Target, a DUF448 domain-containing protein from Campylobacteraceae: MGKFLQIRSCVVCKNKFEQKKLLRFRIKNHKINKEDLTGRSFYICSDCIKKEEKILKKAVSKFVRISSLDELKGD

Starting binder, a nanobody: EVQLVESGGGVVQPGGSLRLSCAASGFTFSGSIMYWYRQAAGIERELIASILGTFFIYYVDSVKGRFTISRDNSENTMYLQMNSLRAEDTGLYYCAAQKELGEFSRNEKYVDYWGQGTLVTVSS

In silico complex, binder last:
Amino acid sequence: MGKFLQIRSCVVCKNKFEQKKLLRFRIKNHKINKEDLTGRSFYICSDCIKKEEKILKKAVSKFVRISSLDELKGD
Amino acid sequence: EVQLVESGGGVVQPGGSLRLSCAASGFTFSGSIMYWYRQAAGIERELIASILGTFFIYYVDSVKGRFTISRDNSENTMYLQMNSLRAEDTGLYYCAAQKELGEFSRNEKYVDYWGQGTLVTVSS
């Protein structure tokens, strides 16, 4: 058995889930960090990942700059 | 059984365009992270684009502004529109998938499934 369950909130719906059931995003310099496994994290559940862009952008913008989110779509 | 089948590769002149397709089956496509990788001769395979949903999209710097990744969940198909092609874009292009949510990352070790690849040749 592992040490203990890791419970995290989805930043969109605010419900709690086991961490392994969430998609993890890391933050570095006010941007989503895809380069390495460093930086603070936020999490989104599988149901919320499918929601429309406006909802996702609003929730994620609390953790990263809005300009960095616009870069995702064509940066 | 999971299958990823790439198509749309071919020979094209510099400055030309190609559109690659990846038909997926055997897993829940709409919830997956989908990737395009490429491999030139003698070089390690590299991630060039990824897409999760319609919002979380990544491109490597060398293709930004020229390539567009997209997906059609009703057809279980991912696309790569490649414009302004250059000789350096020549290589074998792979479709890849991560079915299990864990980490939104560039690390290839999170890829669960690979296609066989479609060849793109950019030459005059």

The target site includes strand residues L23 to R26 and I44, helical residues such as I49, L56, V60, L69 and L72, and loop residues such as I32, K34 and S46. Numbering runs sequentially along each chain, not by an antibody scheme. All structures and binding outcomes here come from computation, not measurement.

## Mutant 1: F55L

Q: In what direction, if any, would F55L in CDR2 move binding?

A: Upward, by prediction, so it becomes the running best. Both side chains lie against target E53, L56, K57 and L69, but leucine trades L72 for V60. Binder T54 also gains hydrogen bonds to the target backbone at K51 and E53, suggesting that the smaller side chain lets the loop settle.

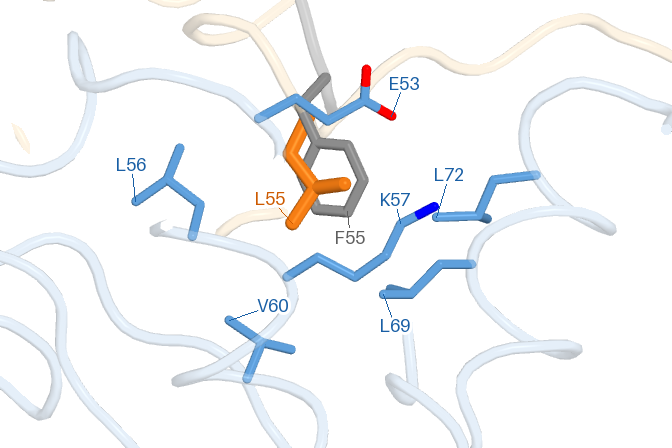
F55L near target E53, L56, K57, V60, L69 and L72, with the old side chain gray, the new orange and target residues blue. These views use one predicted model apiece and draw its polar contacts as dashes; a bond that most other predictions lack is treated as absent in the text.

## Mutant 2: G53D

Q: Does binding get worse or better with G53D in CDR2?

A: Far worse, the prediction says. Glycine only grazes target I49, and the mutant cannot be placed reliably. A charged side chain may fit poorly beside that hydrophobic residue.

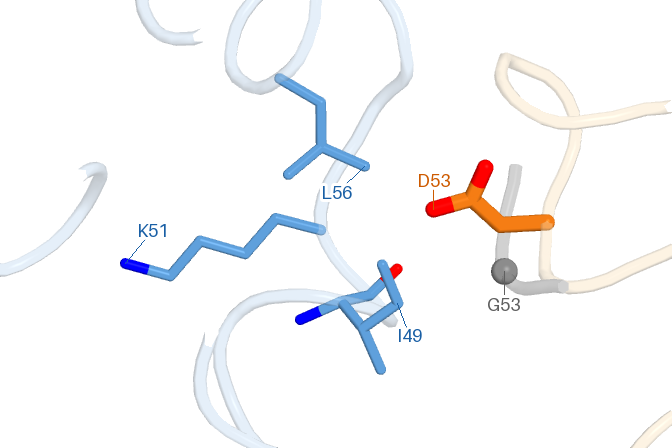
G53D overlaid on the earlier pose, near target I49, K51 and L56.

## Mutant 3: T54H

Q: Does T54H in CDR2 impair binding?

A: Yes, predicted binding is impaired. Threonine hydrogen-bonds to the backbone of target K51 and E53. Histidine may not reproduce those bonds, though its modelled position is too uncertain to tell.

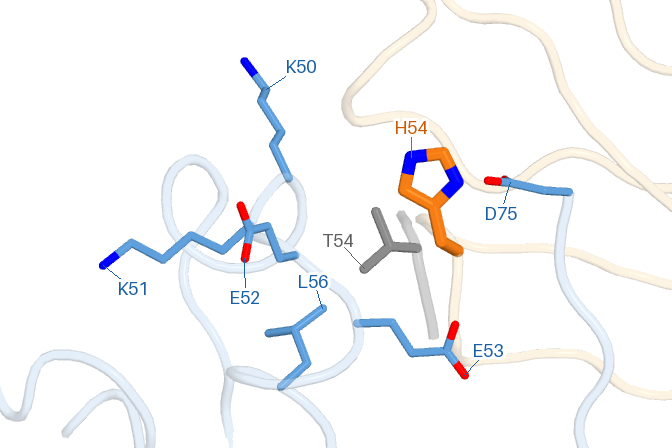
T54H near target K50 to E53 and L56.

## Mutant 4: G31S and F104Y

Q: Are G31S in CDR1 and F104Y in CDR3 together enhancing, neutral or detrimental?

A: Enhancing for computed affinity, and both join the running best. Glycine hardly reaches target I49, whereas serine rests on S46. Tyrosine keeps phenylalanine's backbone bond to target R24 and its packing on F25 and I32, and adds K34. Neither mutation can be credited alone.

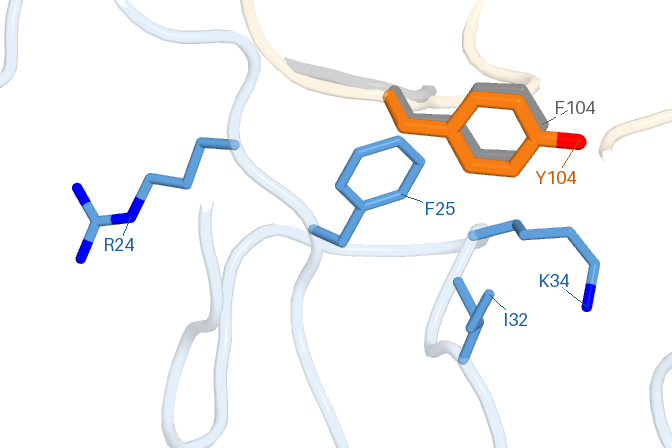
F104Y near target R24, F25, I32 and K34.

## Mutant 5: T54W

Q: What verdict does T54W earn?

A: Unfavourable; modelled binding goes down. Tryptophan bonds to the backbone of target K50 but gives up threonine's bonds to K51 and E53 and its packing on E53. A small hydroxyl-bearing side chain seems better matched to this stretch of backbone.

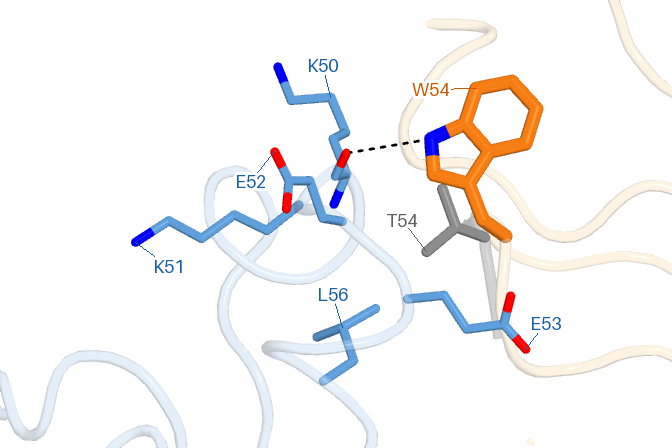
T54W near target K50 to E53 and L56.

## Mutant 6: L55D

Q: Does L55D strengthen or weaken the complex?

A: It is predicted to weaken it greatly. No dependable arrangement emerges for the mutant. Leucine's partners include target L56, V60 and L69, and burying a carboxylate among them would probably be costly.

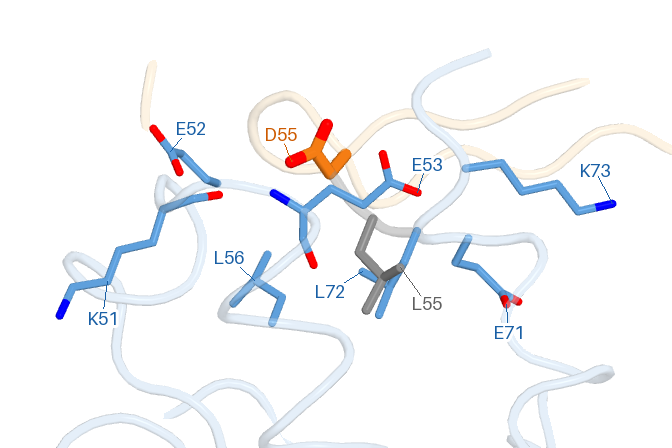
L55D with target K51 to E53, L56 and E71 to K73.

## Mutant 7: R106E

Q: Which way, if any, would R106E in CDR3 move binding?

A: Predicted binding stays about level, so arginine remains. The salt bridge to target E35 gives way to one with K34, while the backbone bond and packing with K34 persist. Glutamate now lies near the like-charged E35, which may offset any gain.

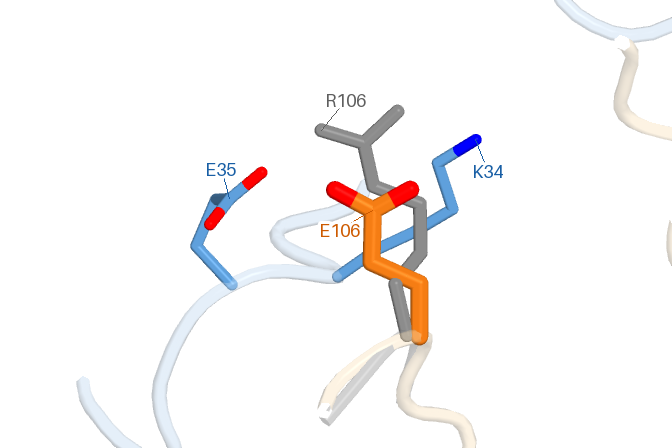
R106E near target K34 and E35.

## Mutant 8: Y104W

Q: Is binding worse or better with Y104W?

A: Most likely neither, by prediction, and tyrosine stays. Tryptophan keeps tyrosine's contacts and also reaches target L72, but binder E103 loses its salt bridge to target R24 and its contact with L37. The larger ring appears to fit without net benefit.

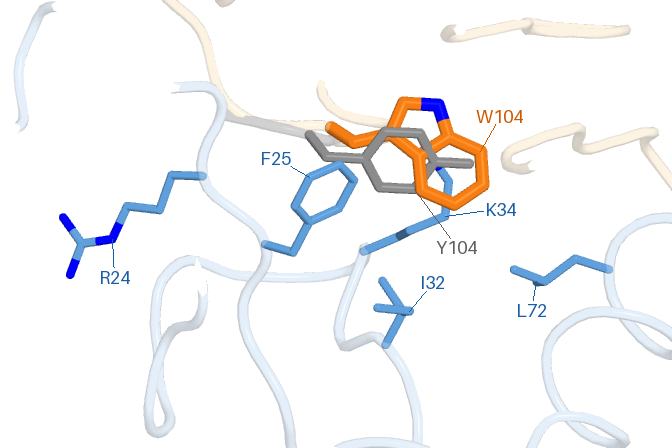
Y104W near target R24, F25, I32, K34 and L72.

## Mutant 9: L52F

Q: Does L52F in CDR2 impair binding?

A: Yes, computed binding is severely impaired. Both side chains touch target L23, F25 and I49, so the contacts do not explain the drop. The rigid ring may simply suit this space less well.

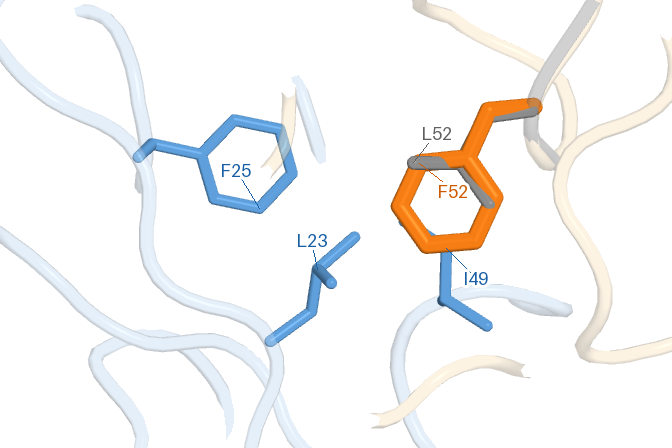
L52F near target L23, F25 and I49.

## Mutant 10: Y59S

Q: Is Y59S in CDR2 enhancing, neutral or detrimental?

A: Roughly neutral for predicted affinity, and it is not kept. Tyrosine makes a backbone bond with target L72 and leans on K73, while serine only brushes L72 and G74. This part of the interface apparently contributes little.

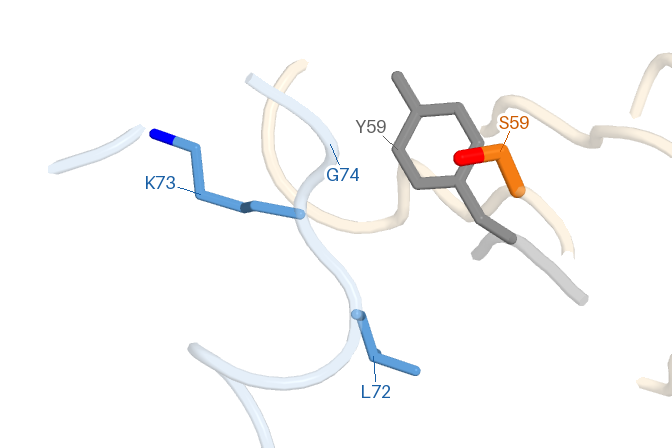
Y59S near target L72, K73 and G74.

## Mutant 11: G102Y and E103R

Q: What is the verdict on G102Y with E103R in CDR3?

A: Very unfavourable; expected binding falls steeply. Glycine's backbone bond to target R24 disappears, and tyrosine lies against K20 instead. Glutamate's salt bridges to target R24 and R26 are replaced by one from arginine to D36. Added bulk or repulsion from the target arginines could be responsible, but the pair does not separate them.

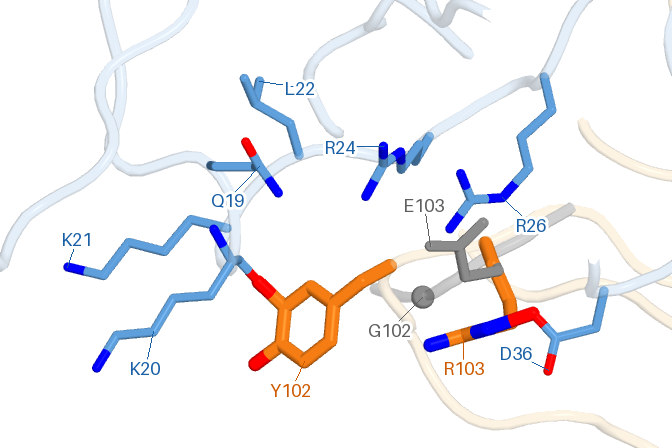
G102Y and E103R with target K20, R24, R26 and D36.

## Mutant 12: R106F

Q: Does R106F strengthen or weaken the complex?

A: It strengthens the modelled complex and enters the running best. Phenylalanine keeps the backbone bond and packing with target K34 and loses the salt bridge to E35. No new contact accounts for the gain, although a nonpolar ring may sit better along lysine's carbon chain than either charged residue does.

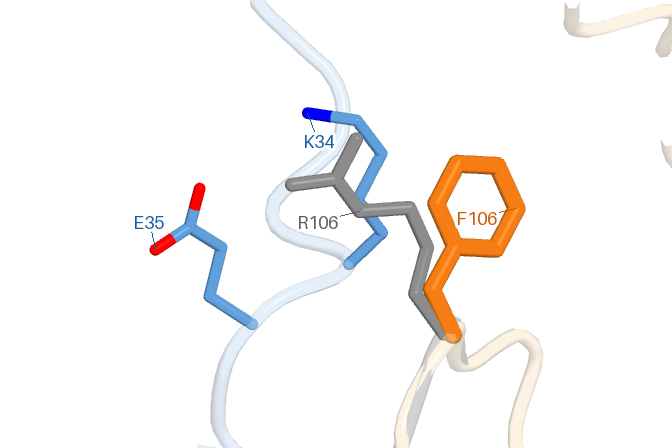
R106F near target K34 and E35.

## Mutant 13: S31K

Q: In what direction, if any, would S31K move binding?

A: Downward, as computed. Lysine keeps the contact with target S46 and adds packing on K50 and a salt bridge to D47. Binder E103, however, loses its bridge to target R24. That loss, or lysine's closeness to the positive K50, may outweigh the additions.

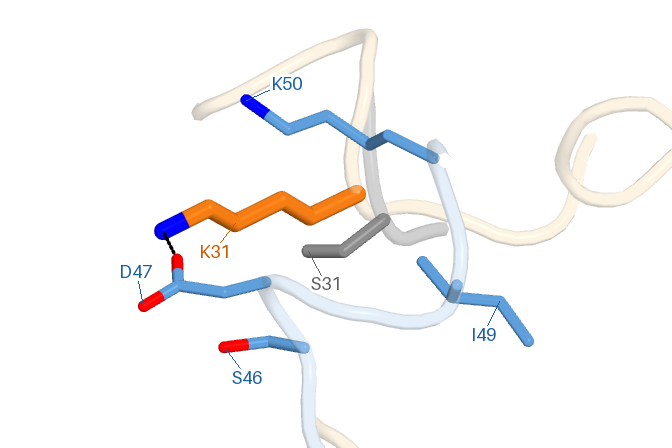
S31K near target S46, D47, I49 and K50.

## Mutant 14: T54H

Q: Does binding get worse or better with T54H on the current running best?

A: Worse again, by prediction. Histidine still touches target E53 but lacks threonine's bonds to the K51 and E53 backbone. Together with T54W, this suggests that those bonds matter.

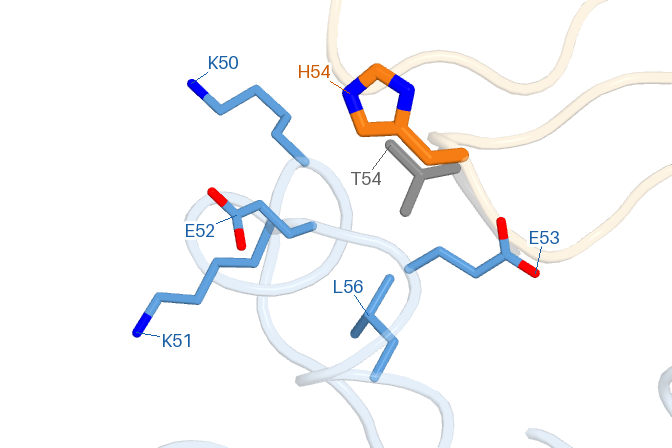
T54H beside target K50 to E53 and L56.

## Mutant 15: F56I

Q: Does F56I in CDR2 impair binding?

A: Yes, predicted binding suffers greatly. Phenylalanine nestles among target F25, I32, I44, I49 and L69. Isoleucine reaches only I49 and L72, and the binder shifts on the target. Both residues are hydrophobic, so the ring's size and shape probably anchor the loop.

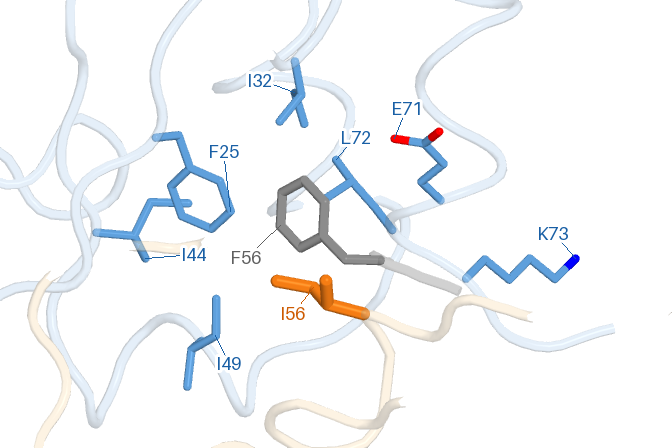
F56I with target F25, I32, I44, I49 and L72.

## Mutant 16: G53L

Q: Is G53L enhancing, neutral or detrimental?

A: Strongly detrimental to computed affinity. Leucine meets target I49 more fully than glycine does, but binder L52 loses target L23 and binder S31 loses target S46. Since aspartate also fares badly, the likely issue is limited room or a backbone shape that needs glycine.

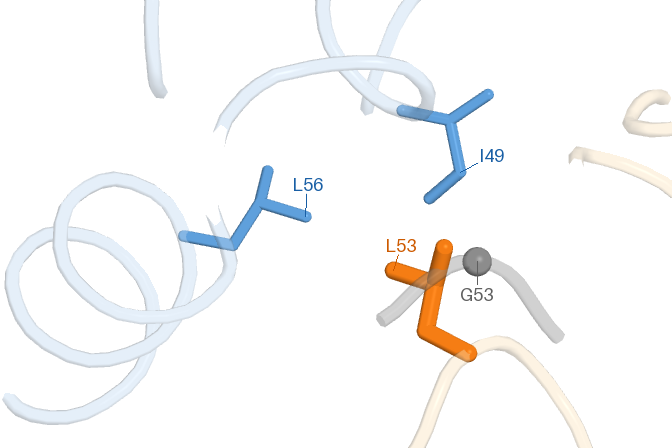
G53L near target I49 and L56.

## Mutant 17: F106Y

Q: What verdict does F106Y earn?

A: Unfavourable; predicted binding goes down. Tyrosine still lies against target K34 but loses the backbone bond that arginine, glutamate and phenylalanine all make. The added hydroxyl may nudge the residue out of alignment.

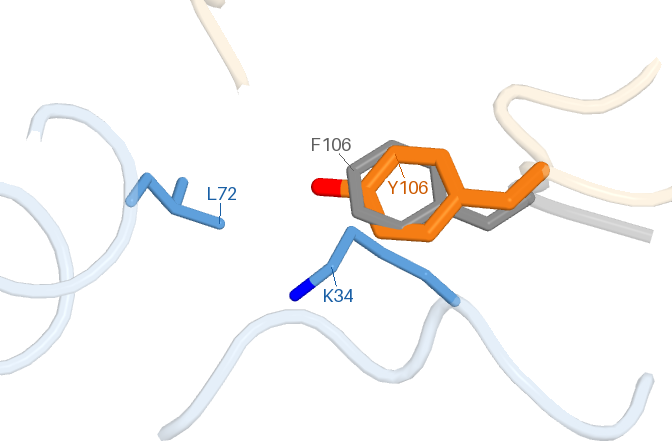
F106Y with target K34 and L72.

## What this target wants

The overall best is mutant 12, which carries G31S, F55L, F104Y and R106F and is predicted to bind far better than the start.

Its sequence: EVQLVESGGGVVQPGGSLRLSCAASGFTFSSSIMYWYRQAAGIERELIASILGTLFIYYVDSVKGRFTISRDNSENTMYLQMNSLRAEDTGLYYCAAQKELGEYSFNEKYVDYWGQGTLVTVSS

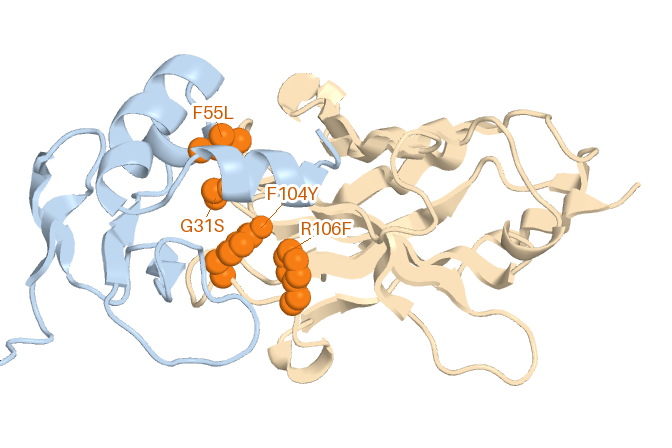
The final complex, with the target pale blue, the binder pale orange and side chains that differ from the start as orange spheres.

In CDR2, the predictions favor a closely fitted hydrophobic surface: leucine at 52 against target L23, F25 and I49, leucine at 55 against the target's helical residues, and phenylalanine at 56 among target F25, I32 and I44. Between them, they favor glycine at binder position 53 and threonine at 54, which bonds to the target backbone.

In CDR3, they favor backbone bonds to target R24 and K34, with binder G102 and E103 retained beside the target arginines. Binder position 104 accepts tyrosine or tryptophan, and 106 does best with phenylalanine. Elsewhere on the binder, serine suits 31, though its gain is seen only together with F104Y, and 59 tolerates losing its ring.

The predictions argue against a side chain at binder position 53, a ring at 52 or 54, aspartate at 55, isoleucine at 56, lysine at 31, tyrosine at 106, and G102Y combined with E103R. Extra contacts tend not to help when they displace existing ones.